Designing a minibinder for a Streptomyces carrier domain

The target, a carrier domain-containing protein from Streptomyces: MRTYTAADFQKNVDACVGVDDAVVFDESNLEVEFTDLGLDSLAVYELFTRLEEDLGFPIPDEDIDNLKTLGAVLKYVEGRLAEAR

The starting design, an 84-residue minibinder: NIIREIFEILLELAREVERARKRGDKKELKKILRELFEFSRELKRIVRELREEGDDDEDIRDIEFARFLILEQIRIVRKALREQ

The binder's second and third helices face the site. On the target, it includes Leu42, Tyr45, Glu46, Thr49, Glu52, Asp61 and Asp65 in helices, and Asp20, Asp21, Asp40 and Pro58 to Pro60 in loops: a hydrophobic patch with an acidic rim.

Every structure and binding outcome here is computed, not measured. Each design makes substitutions in the best binder so far, the parent, and is compared with it.

1. After Ser40Thr and Arg78Ile, predicted affinity is much lower, and no reliable complex emerges. In the parent, Ser40 rests on the target's Leu42. Arg78 does far more: it packs on the target's Tyr45, hydrogen bonds to Thr49 and the Ile59 backbone, and forms salt bridges with Glu52 and Asp61. Isoleucine cannot supply those polar links, making it the likelier cause, though the substitutions are not separated.

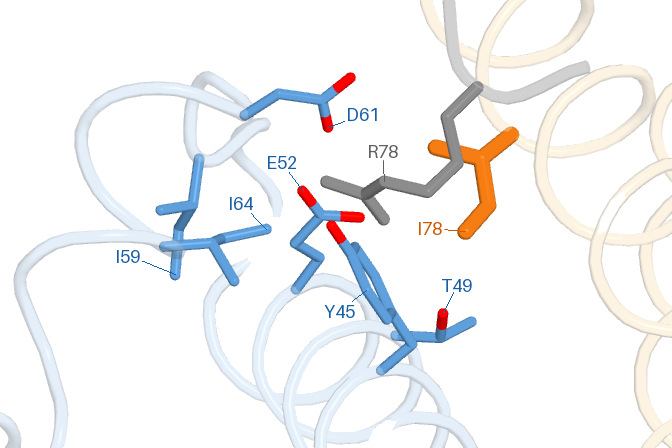
Arg78Ile beside the target's Tyr45, Thr49, Glu52 and Asp61, with the old side chain gray, the new one orange and target residues blue. Only one of the repeated predictions is pictured each time, with dashes for its possible hydrogen bonds; the discussion ignores those that don't recur across predictions.

2. Modeling suggests that, with Phe37Lys and Arg75Leu, the binder loses much of its affinity. Its placement becomes uncertain. Phe37, on helix 2, had covered the target's Tyr45, Glu46 and Thr49, while Arg75, on helix 3, hydrogen bonded to Tyr45, packed against it and paired with Asp65. Losing either the ring or the polar links could be responsible.

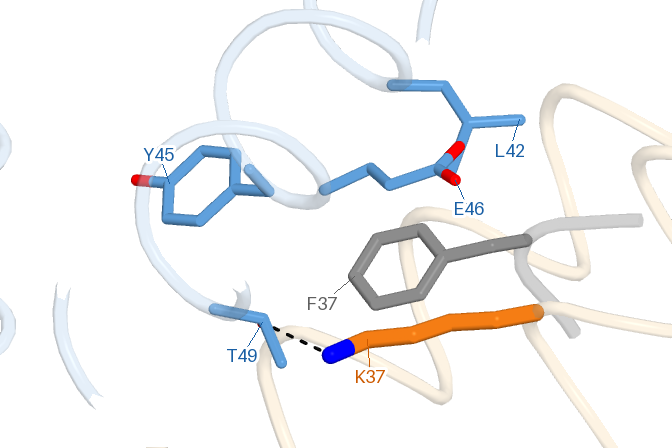
Phe37Lys with the target's Leu42, Tyr45, Glu46 and Thr49.

3. Built into the parent, Arg48Asn and Arg82Ala leave predicted binding about the same. Arg48 gives up a salt bridge to the target's Asp21, and Arg82 loses its hold on Pro58 and Asp61. Neither replacement makes a lasting contact, so these outlying bridges look dispensable. The parent stays.

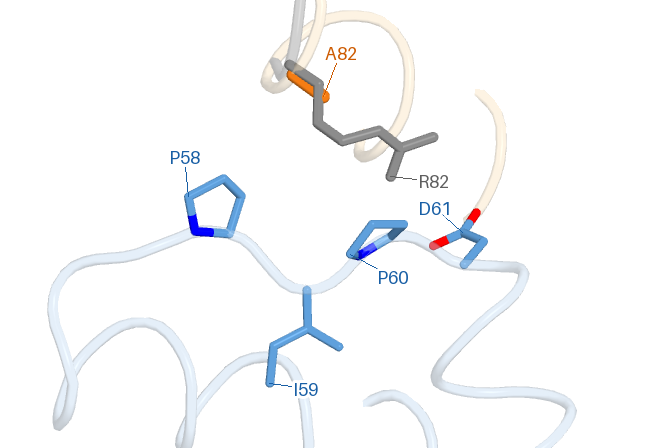
Arg82Ala with the target's Pro58, Ile59, Pro60 and Asp61.

4. With Arg78Asn and Arg82His, computed affinity falls sharply, and the model cannot settle on a binding mode. Since position 82 has just tolerated alanine, suspicion falls on 78. Asparagine is polar, but probably too short, and lacks the charge, to link the target's Glu52 and Asp61.

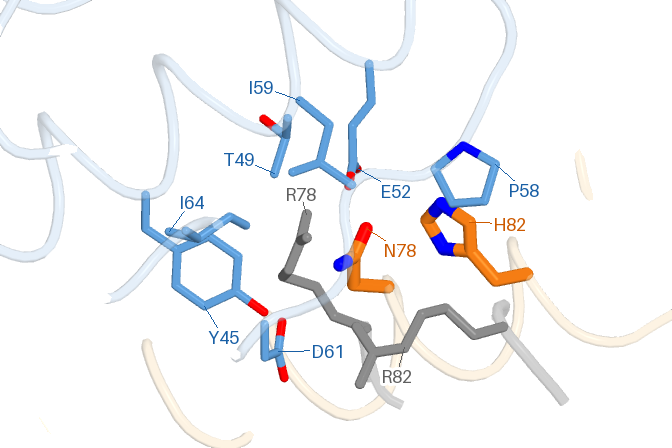
Arg78Asn and Arg82His with the target's Tyr45, Glu52, Pro58 and Asp61.

5. Modeling of Phe37Glu with Arg78Ala suggests a large loss of affinity, with no dependable docked structure. Both original side chains lay against the target's Tyr45. Alanine leaves a gap and glutamate would bring negative charge near the target's Glu46, so either could do the damage.

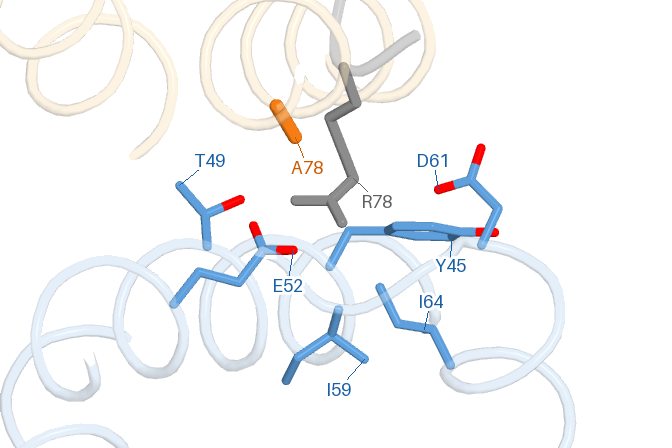
Arg78Ala with the target's Tyr45, Thr49, Glu52 and Asp61.

6. Introducing Lys44Tyr and Arg67Gln loosens predicted binding. Tyr44 keeps no regular contact where lysine paired with the target's Asp21. Gln67 still packs on the target's Leu42 but loses the bridge to Asp40. Removing positive charge beside these acidic loops plausibly explains the decline, though each substitution's share is unknown.

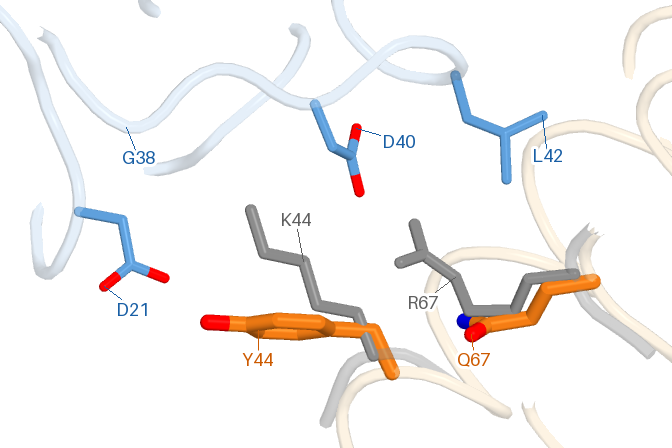
Lys44Tyr and Arg67Gln with the target's Asp21, Asp40 and Leu42.

7. After Ile70Phe and Arg78Lys, predicted affinity is lower. Position 70 only grazes the target's Leu42 with either side chain. Lys78 keeps the contacts with the target's Tyr45, Thr49 and Glu52 but loses Asp61 and the Ile59 backbone, and the binder's Arg75 lets go of Asp65. Charge alone seems insufficient: arginine's broad guanidinium group can engage more partners at once.

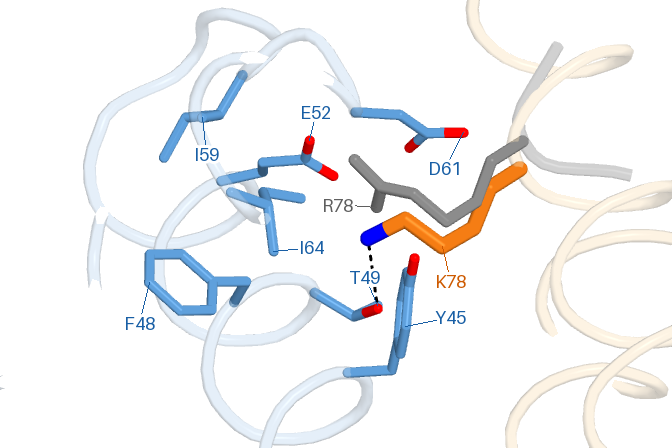
Arg78Lys with the target's Tyr45, Thr49, Glu52, Ile59 and Asp61.

8. Modeling suggests that, with Glu52Arg and Arg82Gln, the binder gains affinity. Gln82 still packs on the target's Pro58, and trades the Asp61 salt bridge for a hydrogen bond to the target's Glu52. The binder's own residue 52 makes no persistent contact before or after, although its charge reversal may suit the acidic target. Either could help, and both enter the new parent.

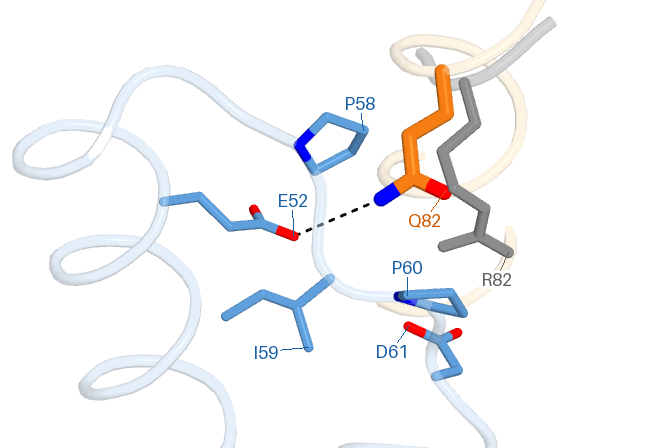
Arg82Gln with the target's Glu52, Pro58 and Asp61.

9. Placed in this parent, Phe37Ile greatly weakens predicted binding and leaves the complex poorly defined. This substitution stands alone, so the result belongs to position 37. Isoleucine is hydrophobic too, but its branched shape apparently cannot replace a flat ring over the target's Tyr45, Glu46 and Thr49.

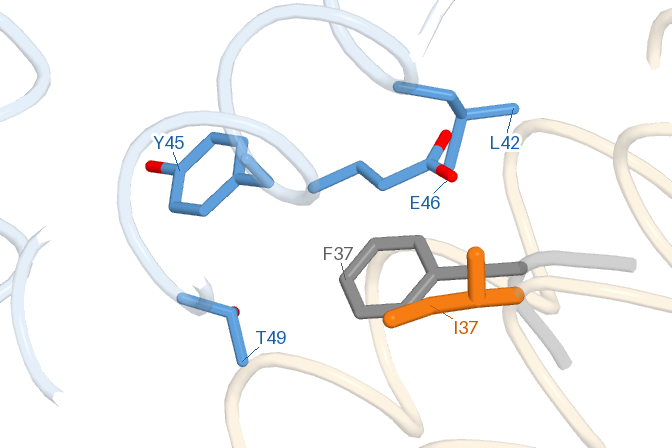
Phe37Ile with the target's Leu42, Tyr45, Glu46 and Thr49.

10. After Arg52Lys and Arg78Phe, computed affinity is far lower. Binder position 52 still has no steady partner. Phe78 packs on the target's Tyr45 and Ile64 but offers none of arginine's hydrogen bonds or salt bridges, and the binder's Gln82 shifts from the target's Glu52 and Pro58 to Pro60. Hydrophobic packing seems a poor exchange for that polar network.

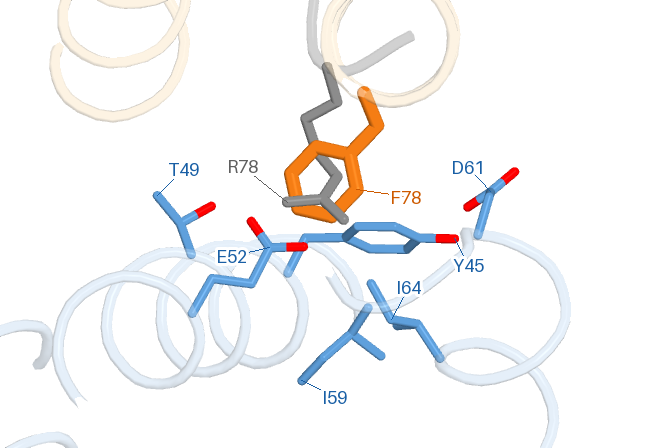
Arg78Phe with the target's Tyr45, Glu52, Asp61 and Ile64.

11. With Leu43Ser and Ile74Val, modeling points to a gain in affinity. Position 43 has no regular target contact either way, and Val74 packs on the target's Tyr45 as isoleucine did. The binder's Ile70 now packs against the target's Leu42. Smaller side chains may let the helices settle closer, but the contacts do not show which substitution matters. Both are carried forward.

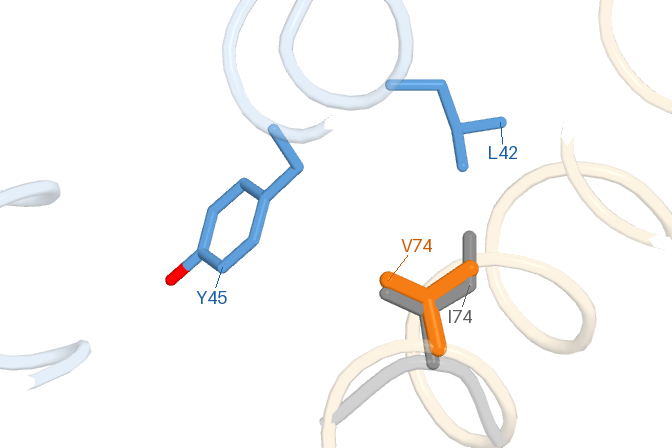
Ile74Val with the target's Leu42 and Tyr45.

12. Added to the new parent, Lys44Glu and Leu71Thr loosen predicted binding considerably. Glu44 replaces a salt bridge to the target's Asp21 with negative charge near both Asp21 and Asp40. Thr71 still touches the target's Leu42 and Tyr45, but is smaller and more polar than leucine. Repulsion and poorer packing may both contribute.

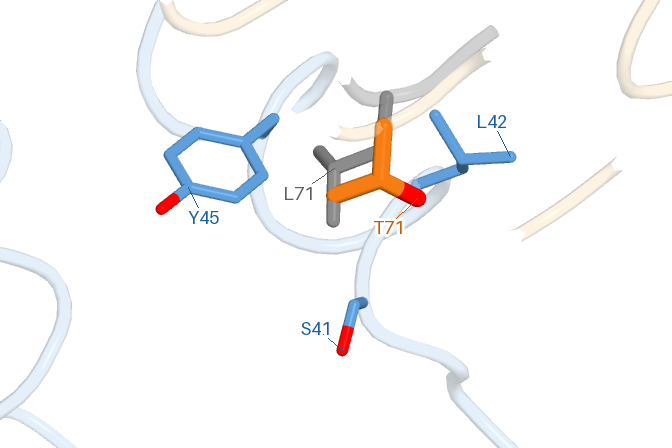
Leu71Thr with the target's Ser41, Leu42 and Tyr45.

13. After Phe37Glu and Arg41Glu, predicted affinity is much lower, and no convincing arrangement is found. The parent meets the target's Glu46 with packing from Phe37 and a salt bridge from Arg41. This design removes the ring and would confront that glutamate with more acids.

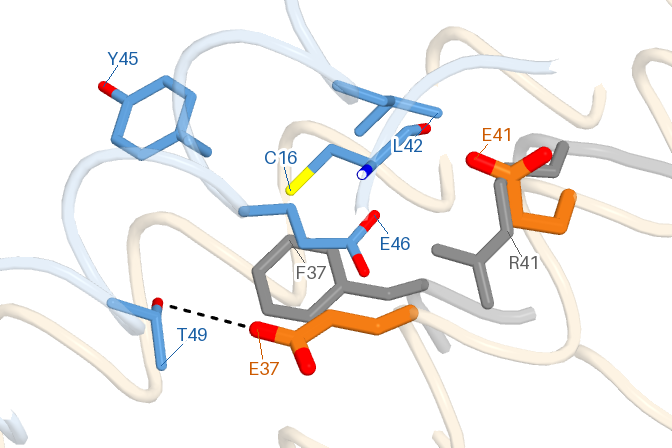
Phe37Glu and Arg41Glu with the target's Tyr45, Glu46 and Thr49.

14. Modeling suggests that, with Arg41Phe and Gln82Met, the binder roughly retains its affinity. Phe41 loses the bridge to the target's Glu46 and only brushes Cys16, Val17 and Gly18. Met82 gives up the hydrogen bond to the target's Glu52 but packs on Pro58 and Pro60. Both positions appear adaptable, unless their effects cancel. The parent is unchanged.

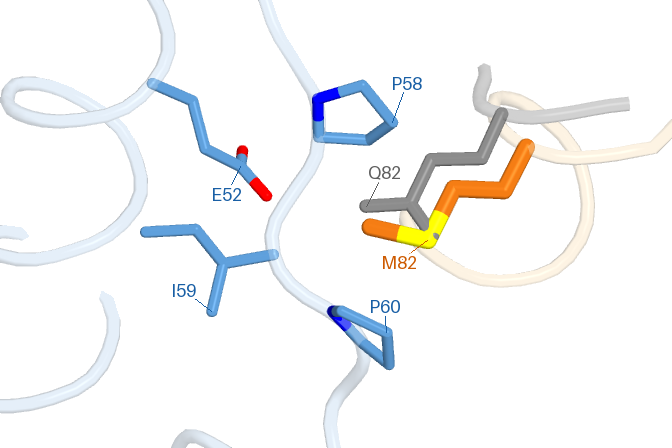
Gln82Met with the target's Glu52, Pro58 and Pro60.

15. Together, Phe37Tyr and Arg41Glu weaken predicted binding. Tyr37 preserves the ring's packing and adds hydrogen bonds to the target's Thr49 and the Tyr45 backbone, while Glu41 sits close to the like-charged Glu46. The loss is milder than in design 13, which differs only at position 37, again arguing for an aromatic residue there.

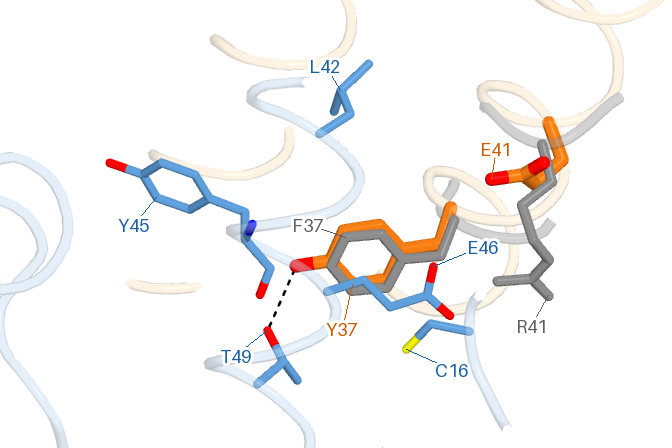
Phe37Tyr and Arg41Glu with the target's Tyr45, Glu46 and Thr49.

16. After Arg41Glu alone, computed affinity is lower. Attraction to the target's Glu46 becomes repulsion, which could also account for design 15. Because neutral phenylalanine was tolerated in design 14, the negative charge probably matters more than the missing bridge.

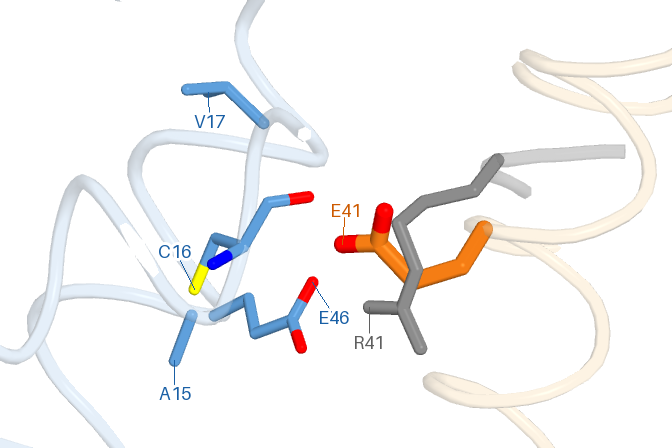
Arg41Glu with the target's Cys16, Val17 and Glu46.

17. Modeling suggests that, with Arg48Asn, the binder gains affinity. Asn48 only skims the target's Asp20 and Asp21, where arginine bridged to Asp21. The binder's Lys44 switches from a salt bridge to packing on Asp21, and its Arg52 now pairs with the target's Asp20. That new pairing may explain the gain, and was unavailable in design 3, which had glutamate at binder position 52. The substitution is kept.

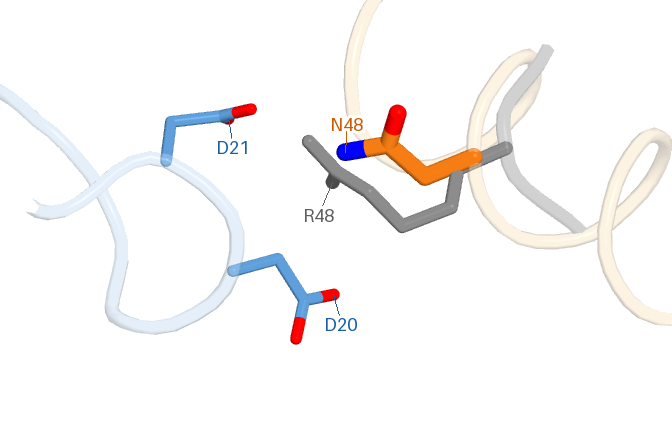
Arg48Asn with the target's Asp20 and Asp21.

Design 17 is the best overall, with a confidently modeled interface and far better predicted binding than the start. It carries Leu43Ser, Arg48Asn, Glu52Arg, Ile74Val and Arg82Gln.

Its sequence: NIIREIFEILLELAREVERARKRGDKKELKKILRELFEFSRESKRIVNELRREGDDDEDIRDIEFARFLILEQVRIVRKALQEQ

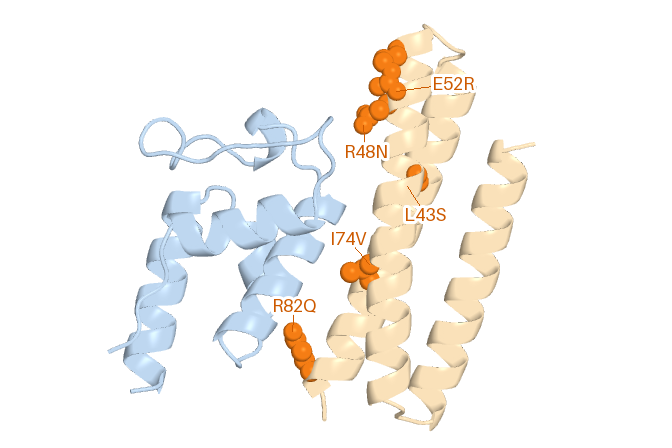
The final complex, with the target pale blue, the binder pale orange and side chains that differ from the start as orange spheres.

The predictions favor a binder that surrounds the target's Tyr45 and Leu42. Binder position 37 needs an aromatic ring, and 78 appears to need arginine, whose reach joins the target's Thr49, Glu52, Ile59 and Asp61. Ile70, Leu71 and Val74 supply the hydrophobic packing. Arg67 and Arg75 seem worth keeping opposite the target's Asp40 and Asp65, though neither is tested alone.

The edges allow more choice. Binder position 82 accepts several neutral side chains, and a short, neutral residue at 48 is favored alongside arginine at 52. The predictions argue against acids at 41 and probably 44, where they face the target's carboxylates, and against giving up the ring at 37 or the arginine at 78.